# Reading an interface one mutation at a time: a five-helix minibinder on beta-phosphoglucomutase

Target, beta-phosphoglucomutase from Chloroflexota: MKYNALIFDMDGTLVHNMPIHNQAWQDTLAEAGVRIDKDEFNRATTGKKTHEILRLMLGPQLSDSDIAYWGERKEALYRERFACCREPLPGLLHLLEQAHSLGLPMAVASAAPPENISFILDELDLRRHFETVIGAHNVQNGKPDPEIFLKAAQTLGVEPAQCLVFEDALTGIEAARRAGMDAVMICTTIEAHEVAGQAHVLQAVPDFTHIDLPALLGQG

Starting binder, an 88-residue minibinder: GFEEVLSQFSEEDLEKLEDMFDIMRKDEGYPEDYTLEDEVDAVESGEITAEDIAEYAKTLSPERKKQFNEYVELFFELRLKLREEAAQ

Backbone model:
Amino acid sequence: MKYNALIFDMDGTLVHNMPIHNQAWQDTLAEAGVRIDKDEFNRATTGKKTHEILRLMLGPQLSDSDIAYWGERKEALYRERFACCREPLPGLLHLLEQAHSLGLPMAVASAAPPENISFILDELDLRRHFETVIGAHNVQNGKPDPEIFLKAAQTLGVEPAQCLVFEDALTGIEAARRAGMDAVMICTTIEAHEVAGQAHVLQAVPDFTHIDLPALLGQG
Amino acid sequence: GFEEVLSQFSEEDLEKLEDMFDIMRKDEGYPEDYTLEDEVDAVESGEITAEDIAEYAKTLSPERKKQFNEYVELFFELRLKLREEAAQ
Repeated sequence: MKYNALIFDMDGTLVHNMPIHNQAWQDTLAEAGVRIDKDEFNRATTGKKTHEILRLMLGPQLSDSDIAYWGERKEALYRERFACCREPLPGLLHLLEQAHSLGLPMAVASAAPPENISFILDELDLRRHFETVIGAHNVQNGKPDPEIFLKAAQTLGVEPAQCLVFEDALTGIEAARRAGMDAVMICTTIEAHEVAGQAHVLQAVPDFTHIDLPALLGQG
Repeated sequence: GFEEVLSQFSEEDLEKLEDMFDIMRKDEGYPEDYTLEDEVDAVESGEITAEDIAEYAKTLSPERKKQFNEYVELFFELRLKLREEAAQ
């Protein structure tokens, strides 16, 4: 097979939750006294870690305790609002079953905190599909740094060039490129044309129903 | 070959590919004999970059941009199939 492991981002890739994350940011920032246009916020903050976003929006001298407070407030609001709407993107469960039948090890590589990972993977009974879950607490550097994907590949015991990454964000697509990995773009956050010139991007599709996994692996 | 790979697409998908490509060719001022195969080659070689594609997309109305993104999805599929054929 051309690829011997699958690595998935979580937010915007396994579930369509980024609109709820973004609204939680808007409301949390408004509570802290900041109001910013949604599109302007997305442009300014895409790929940044929570502490970077908070310092950008609330001030560069924001203390570690204030970061912890506002970060958890945003994440709690997100979980409260998304709880009723948790479901896998269309075609995900079928693709995971195909990967199992082909003997492909799989990982999650997410910038999310442990509570958010449990909130999605455990509540949707998805964790059992993954050999490993690499979260924000397992890495020093966020995307577009390749660390999280390289750690996933290392833990799976698969060479980076034989890993296929599923991602919804430009920073994740760039992290995959820097890791020496090919990628499939799930267009829940950005549009297909935004990655069209990227040689390591095999497909850019709205959801997993548009993916023929055996064909991608050369099982065709 | 290129024509053999194109024959694998549905008539609906071929129409989407050809229609949007024709619009883009005219918008960008490319010669009338510039083909979809030329576009694939230019993207693969790096003559057309991600920045070039992003700049073109900025010129489009929301409705045309939706059409362009559907075209781009099919363009990725075309490129993937051509790479697979070349590897045989």

The target is an enzyme that interconverts beta-glucose 1-phosphate and glucose 6-phosphate. The binder sits near the end of the target chain. The surface there is made of a short helix with Ala192, His193, Glu194 and Val195, the loop that follows it, a strand with Gln203 and Ala204, and a later helix with Ala215 and Leu216.

The binder meets this surface with its fourth and fifth helices. From the fourth, Ala50 touches the target's Gly197, Ile53 its Ala196 and Ala57 its His193. From the fifth, Asn69 hydrogen-bonds to Glu191 and His193, Glu73 hydrogen-bonds to His210, and Phe76 covers a patch running from Val195 to Ala204. Arg79 and Arg83 reach the backbone of the loop.

Everything here is computed, not measured: the structures are models, and each verdict on binding comes from a score calculated on the predicted interface. Each round changes the running best, and a mutation is carried forward only if it is predicted to improve on it.

## Round 1: Glu73→Leu

Q: Glu73 lies on the binder's fifth helix. What happens when its negative charge gives way to a nonpolar side chain of moderate size?

A: The mutation is predicted to weaken binding by a large margin, and the starting design remains the running best. Glu73 touches the target's Val205 and hydrogen-bonds to His210. With Leu73 the model finds no dependable placement for the binder, so there are no new contacts to read. Leucine cannot hydrogen-bond through its side chain, and losing the link to His210 is a likely part of the cost.

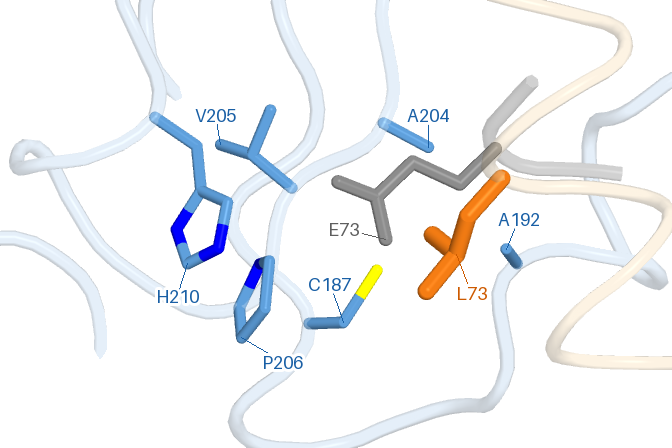
Close-up of Glu73→Leu with the target's Cys187, Ala192, Ala204, Val205, Pro206 and His210; the old side chain is gray, the new one orange and the target's residues blue. Here and below, any dashes link polar atoms that lie close in one sampled model; the text follows the consensus of the predictions, so the two can differ.

## Round 2: Ala57→Gly

Q: Ala57 is on the fourth helix. Does removing its single methyl group matter?

A: Yes: binding is predicted to weaken, though not drastically, and the starting design stays in place. Ala57 rests against the target's His193, while Gly57 hardly reaches it. Lys65 of the binder picks up a contact with Glu191, which does not make up the difference. The likely reason is the lost methyl group, which leaves less to fill the space beside His193.

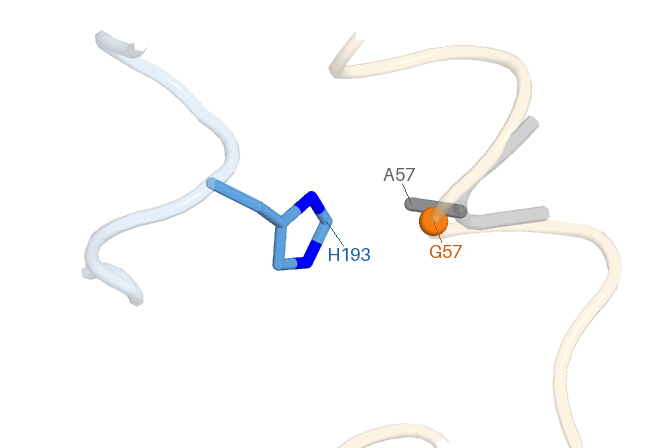
Close-up of Ala57→Gly beside the target's His193.

## Round 3: Glu84→Gln

Q: Glu84 is near the end of the fifth helix. Glutamine has almost the same shape but no charge. What does the swap do?

A: It is predicted to strengthen binding, and Gln84 becomes part of the running best. Glu84 makes only marginal contact with the target's Ala215. The Gln84 side chain hydrogen-bonds to the backbone of Ala215 and Leu216. A neutral amide probably suits this stretch of backbone better than a negative charge does.

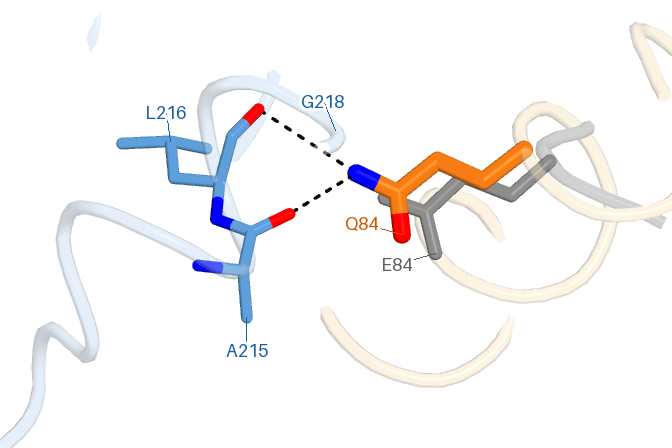
Close-up of Glu84→Gln with the target's Ala215, Leu216 and Gly218.

## Round 4: Asn69→Pro

Q: Asn69 sits within the fifth helix. What follows from replacing it with proline, a residue that fits poorly inside helices?

A: A large predicted loss of binding, so the running best keeps Asn69. That asparagine touches the target's Glu191 and His193, hydrogen-bonds to both, and also bonds to the backbone of Ala192 and His193. With Pro69 the binder has no reliable modelled position. Proline's side chain can form none of these hydrogen bonds, which probably accounts for some of the damage; strain in the helix may add to it.

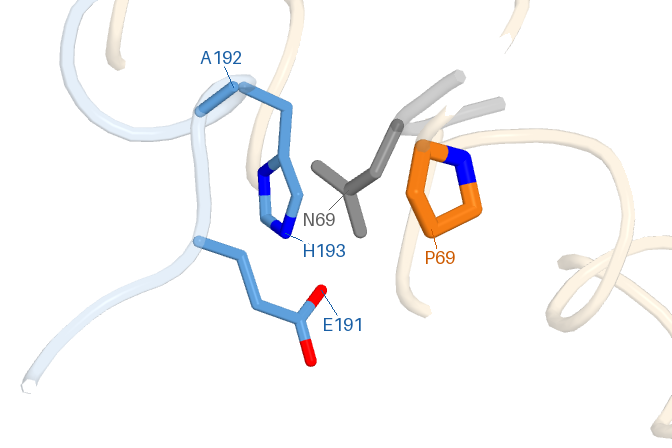
Close-up of Asn69→Pro with the target's Glu191, Ala192 and His193.

## Round 5: Leu80→Phe

Q: Leu80 is on the fifth helix. Can a larger, aromatic side chain do its job?

A: Not according to the model, which predicts that the mutation weakens binding greatly; Leu80 stays. Leu80 touches the target's Gln203 and Leu216. Phe80 keeps both and adds Ala215, so the contacts alone do not explain the drop. The extra bulk may be hard to accommodate, but that is only a guess.

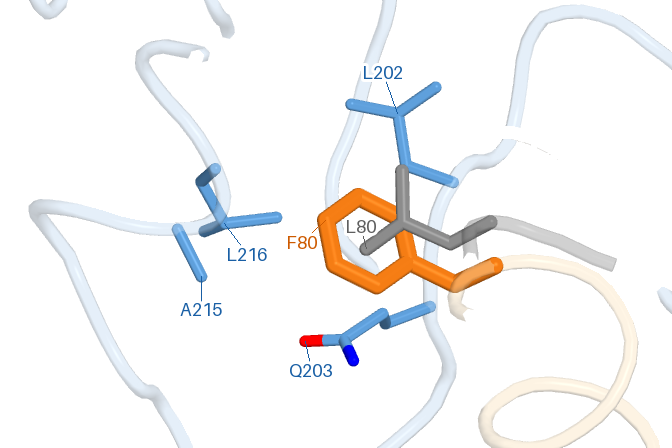
Close-up of Leu80→Phe with the target's Leu202, Gln203, Ala215 and Leu216.

## Round 6: Leu80→Gln

Q: At the same position, what if the side chain stays slender but becomes polar?

A: Binding is again predicted to weaken, by a plain rather than a large margin, and the running best is unchanged. Leu80 lies against the target's Gln203 and Leu216; Gln80 lies against Leu202 and Leu216 and gains no hydrogen bond. A polar amide set against two leucines, with no polar partner, is a plausible reason.

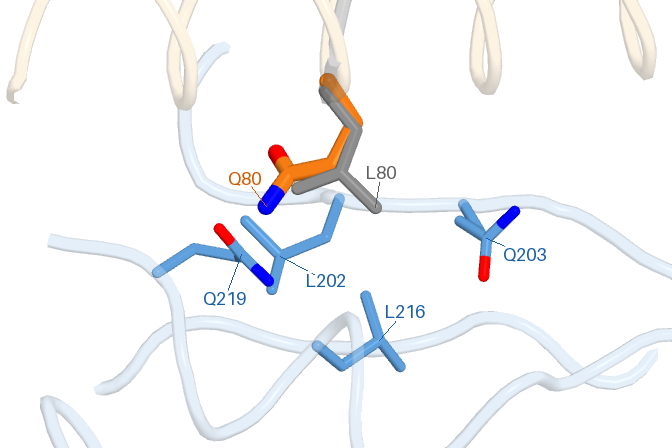
Close-up of Leu80→Gln with the target's Leu202, Gln203, Leu216 and Gln219.

## Round 7: Val72→Asn

Q: Val72, on the fifth helix, is small and nonpolar. How does the interface take to asparagine, which is similar in size but polar?

A: Badly, by prediction: the mutation is expected to weaken binding by a large margin and is not kept. Val72 touches the target's Ala192 and His193. For Asn72 the model offers no trustworthy arrangement, so its contacts cannot be compared. The likeliest cause is the polar group, placed where a nonpolar one had been resting on Ala192.

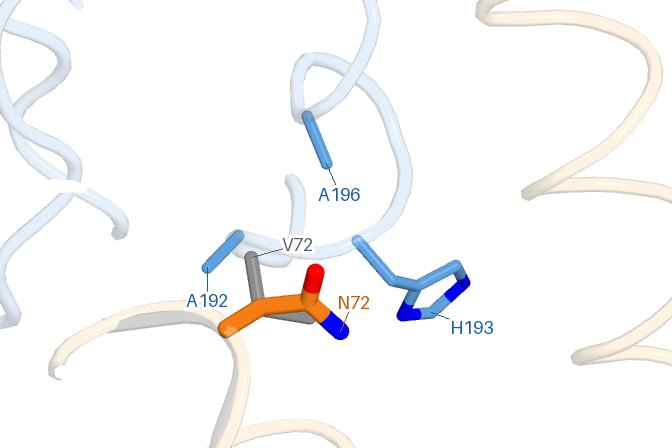
Close-up of Val72→Asn with the target's Ala192, His193 and Ala196.

## Round 8: Glu73→Asp

Q: Aspartate keeps the negative charge of Glu73 but is one carbon shorter. Is the charge enough?

A: It seems not, since the mutation is predicted to weaken binding, and Glu73 remains. In the running best, Glu73 touches the target's Val205 and Pro206 and hydrogen-bonds to His210. Asp73 only grazes Ala192 and Ala204. Elsewhere, Asn69 loses its contact with Glu191 and its bonds to the backbone of Ala192 and His193, while Val43, Ala50 and Phe76 gain contacts with Gly197, Gln198 and Ala192 respectively. The shorter side chain probably falls short of His210.

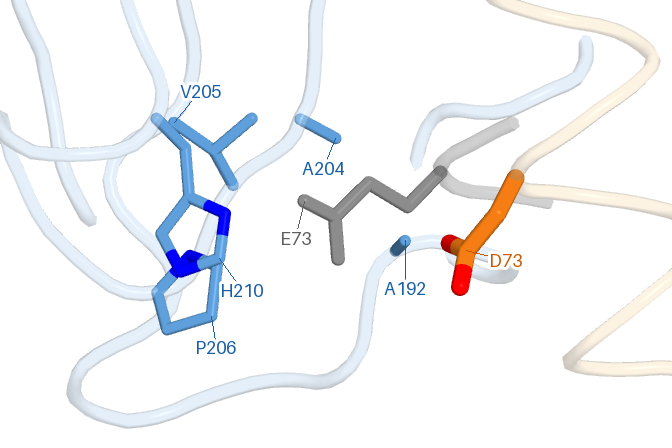
Close-up of Glu73→Asp with the target's Ala192, Ala204, Val205, Pro206 and His210.

## Round 9: Asn69→Lys

Q: Asn69 has the target's negatively charged Glu191 for a neighbor. Would a long, positively charged side chain serve there?

A: The prediction says no, with a large loss of binding, and Asn69 is retained. The asparagine holds hydrogen bonds to Glu191, to His193 and to the backbone of Ala192 and His193. Lys69 leaves the model without a settled pose. Opposite charge near Glu191 is evidently not sufficient in the model; lysine's greater length may not fit where the compact amide does.

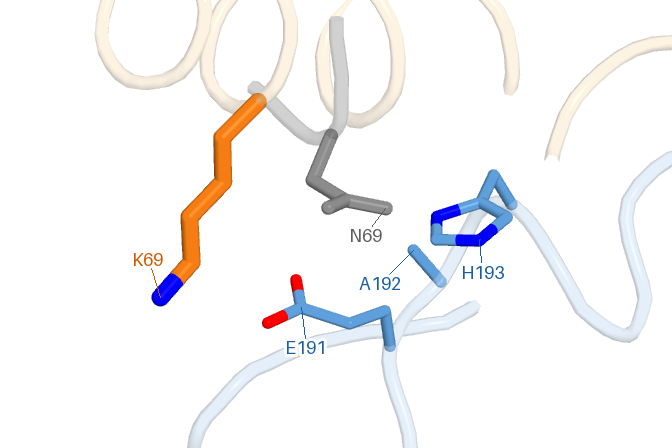
Close-up of Asn69→Lys with the target's Glu191, Ala192 and His193.

## Round 10: Phe76→Met

Q: Phe76 covers the widest patch of any binder residue. What if its rigid ring becomes methionine's flexible, still nonpolar chain?

A: The change is predicted to strengthen binding, and Met76 joins Gln84 in the running best. Phe76 touches the target's Val195, Ala196, Val201, Leu202, Gln203 and Ala204. Met76 keeps Ala196, Val201, Gln203 and Ala204, and Arg79 gains a hydrogen bond to the backbone of Ala196. Fewer direct contacts do not obviously explain a gain; a flexible chain may simply settle better on this patch.

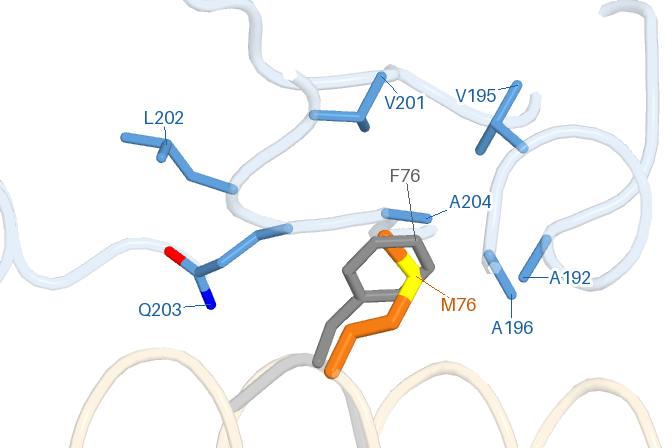
Close-up of Phe76→Met with the target's Ala192, Val195, Ala196, Val201, Leu202, Gln203 and Ala204.

## Round 11: Glu73→Ile

Q: With Met76 now in place, can position 73 take a branched, nonpolar side chain?

A: This mutation is predicted to weaken binding by a large margin, and Glu73 stays. In this running best Glu73 has only marginal contact with the target's Ala192, Ala204 and Pro206. Ile73 rests more firmly on Ala192, and Val72 gains Ala196. The contacts therefore fail to explain the result, although losing a charged, polar group is common to this mutation and Glu73→Leu.

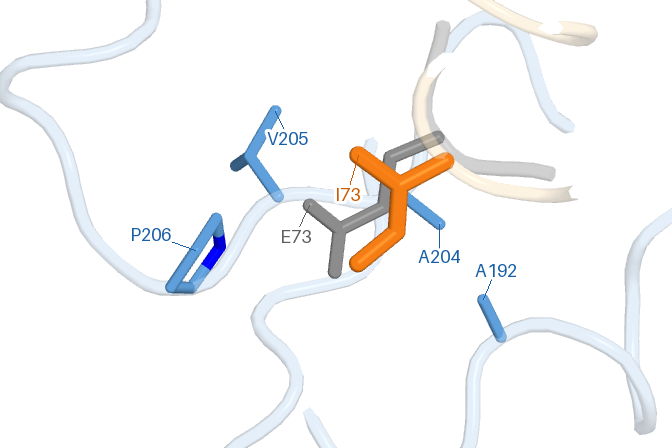
Close-up of Glu73→Ile with the target's Ala192, Ala204, Val205 and Pro206.

## Round 12: Ala50→Gln

Q: Ala50, on the fourth helix, is tiny. What does a longer side chain with an amide at its end bring?

A: Stronger binding, by prediction, so Gln50 is carried forward with Met76 and Gln84. Ala50 touches only the target's Gly197. Gln50 touches Glu194, Val195 and Gly197, and its side chain hydrogen-bonds to the backbone of His193, Glu194, Ala196 and Gly197. The added polar reach towards exposed backbone is the probable source of the gain.

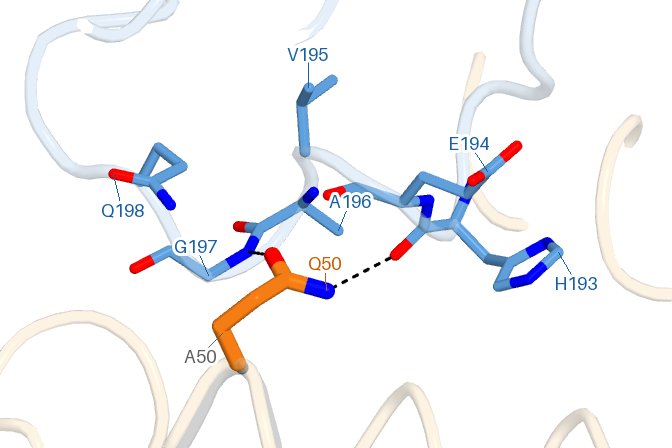
Close-up of Ala50→Gln with the target's His193, Glu194, Val195, Ala196, Gly197 and Gln198.

## Round 13: Gln84→Ile

Q: Position 84 now holds glutamine. Could a nonpolar side chain replace it?

A: Binding is predicted to weaken greatly, and Gln84 is kept. Gln84 hydrogen-bonds to the backbone of the target's Ala215. Ile84 instead touches Met57, in a different part of the target, while Arg79, Leu80 and Arg83 lose contacts with Val201, Leu202 and Ala199. Isoleucine's side chain cannot hydrogen-bond, which may be why the modelled binder no longer holds its place.

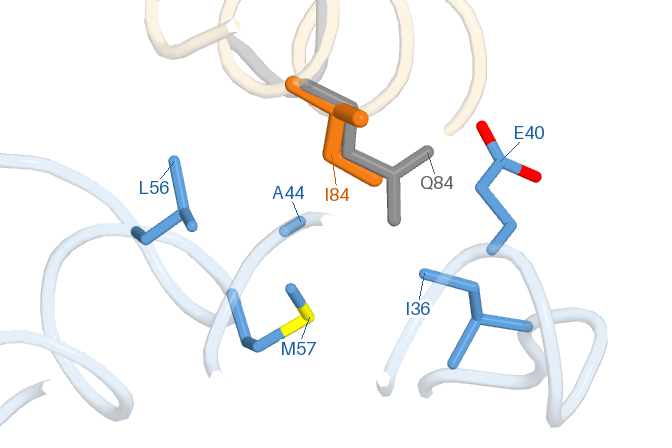
Close-up of Gln84→Ile, with the old binder laid onto the new pose and the target's Ile36, Glu40, Ala44, Leu56 and Met57 drawn.

## Round 14: Gln50→Met

Q: Methionine is about as long as glutamine but lacks the amide. Is length what counts at position 50?

A: Apparently not length alone: the mutation is predicted to weaken binding by a large margin, and Gln50 remains. All four of its hydrogen bonds to the target's backbone, at His193, Glu194, Ala196 and Gly197, disappear. Met50 touches only Gly197 and Gln198. The missing amide is the natural explanation.

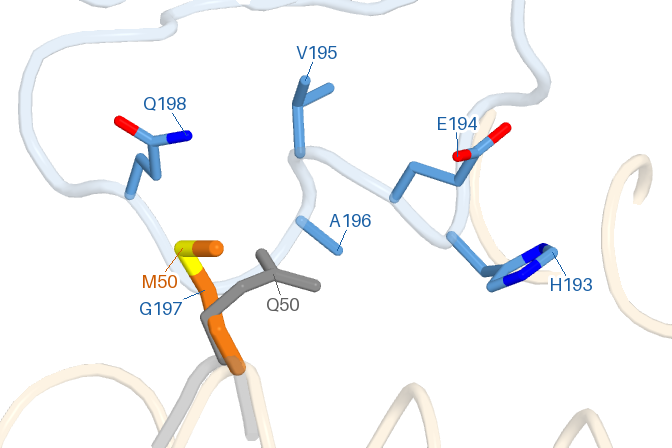
Close-up of Gln50→Met with the target's His193, Glu194, Val195, Ala196, Gly197 and Gln198.

## Round 15: Arg79→Met

Q: Arg79 is a long, positively charged residue on the fifth helix. What if it keeps much of its length but loses its charge?

A: Binding is predicted to weaken, and the running best holds. Arg79 hydrogen-bonds to the backbone of the target's Ala196 and Val201, whereas Met79 has no lasting contact. Gln50 also loses its bond to the backbone of His193 and its contacts with Glu194 and Val195. Methionine cannot supply arginine's hydrogen bonds, which probably explains much of the loss.

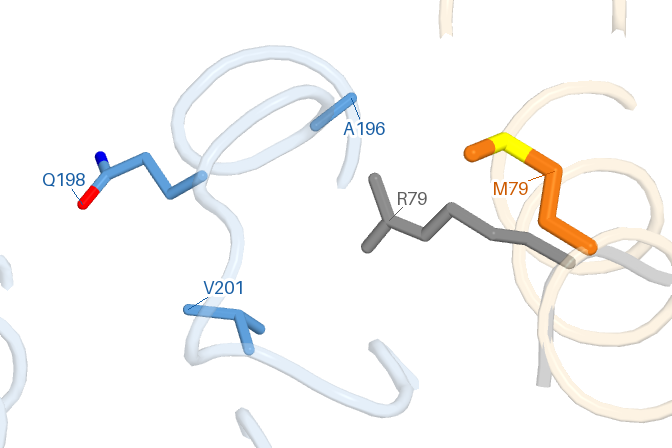
Close-up of Arg79→Met with the target's Ala196, Gln198 and Val201.

## Round 16: Asn69→Thr

Q: Threonine is small and polar, like asparagine, but carries a hydroxyl instead of an amide. Is that close enough?

A: Not quite, as binding is predicted to weaken, though by less than with proline or lysine here; Asn69 stays. Thr69 keeps a hydrogen bond to the target's Glu191 but loses those to His193 and to the backbone of Ala192 and His193. A hydroxyl seems able to replace only part of what the amide does.

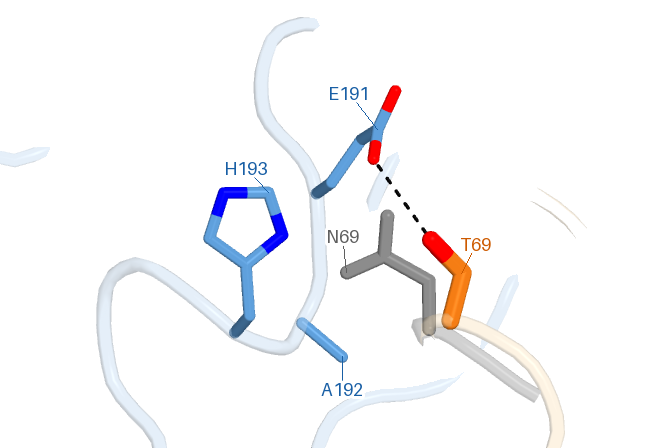
Close-up of Asn69→Thr with the target's Glu191, Ala192 and His193.

## Round 17: Ile53→Arg

Q: Ile53 is a nonpolar residue on the fourth helix. How does a long, charged side chain fare in its place?

A: Poorly: a large weakening of binding is predicted, and Ile53 is retained. It touches the target's His193 and Ala196, while Arg53 keeps only Ala196. Gln50 loses its bonds to the backbone of His193 and Ala196 and its contact with Glu194, shifting towards Gln198; Val43 gains Gly197 and Ala199. A bulky charge probably sits badly against this small, largely nonpolar spot.

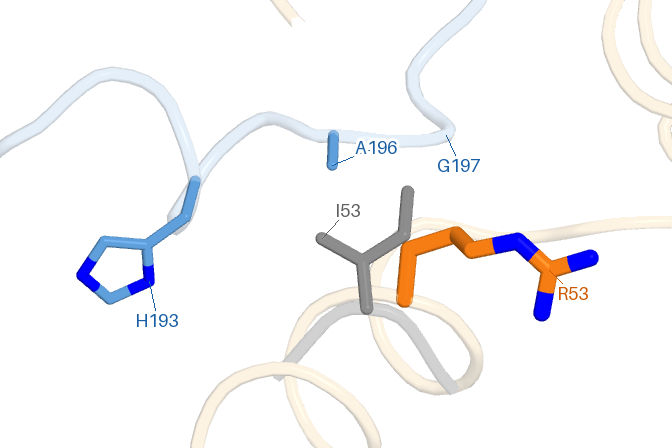
Close-up of Ile53→Arg with the target's His193, Ala196 and Gly197.

## Round 18: Asn69→Leu

Q: Leucine is near asparagine in size but wholly nonpolar. Can contact alone hold position 69?

A: The model predicts a large weakening of binding, so Asn69 is kept. Leu69 still touches the target's Glu191 and His193, but every hydrogen bond from this position is gone. Lys65 gains a salt bridge with Glu191, and Glu73 regains Val205 and His210, yet these do not compensate. Polarity appears to matter more here than surface covered.

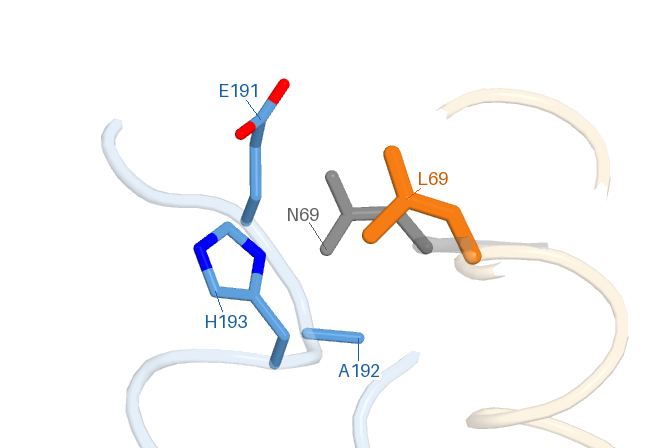
Close-up of Asn69→Leu with the target's Glu191, Ala192 and His193.

## The overall best: Ala50→Gln / Phe76→Met / Glu84→Gln

The running best after the last round is the overall best. It carries three mutations, and its binding is predicted to be much stronger than the starting design's.

Final binder: GFEEVLSQFSEEDLEKLEDMFDIMRKDEGYPEDYTLEDEVDAVESGEITQEDIAEYAKTLSPERKKQFNEYVELFMELRLKLRQEAAQ

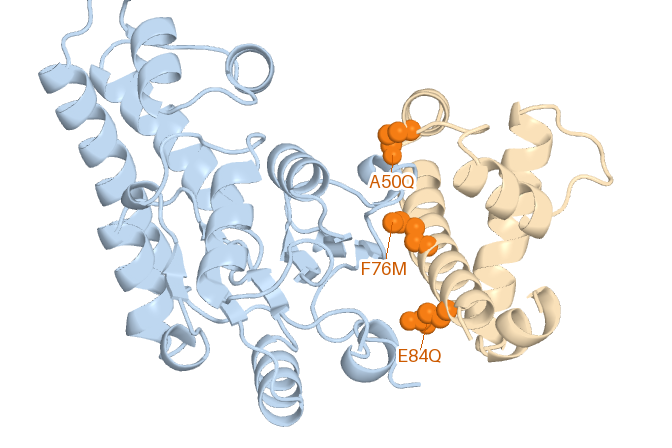
The whole final complex, with the target pale blue, the binder pale orange and the side chains that differ from the start shown as orange spheres.

## What this target wants from a binder

The predictions favor a binder that offers hydrogen-bonding side chains to the target's exposed backbone and small or slender nonpolar ones to the surface between. At position 50, glutamine is favored over both alanine and methionine, which points to its amide rather than its length. At position 84, glutamine is favored over glutamate and isoleucine, so neutral and polar looks best. Arg79 serves the loop backbone, and methionine does not replace it.

Position 69 is the most thoroughly tested. Asparagine is favored over proline, lysine, threonine and leucine, and threonine, the one small polar substitute, costs least. Position 73 favors glutamate: aspartate is predicted to weaken binding, and leucine and isoleucine to weaken it more, though the contacts explain this only in part.

Among the nonpolar positions, 80 favors leucine over phenylalanine and glutamine, and 76 favors methionine over phenylalanine, for reasons the contacts leave open. Val72, Ile53 and Ala57 were each tested once, and there the predictions advise against asparagine, arginine and glycine respectively. What to avoid, then, is polarity or charge on the nonpolar patches, and nonpolar side chains where the target's backbone or polar groups need a partner.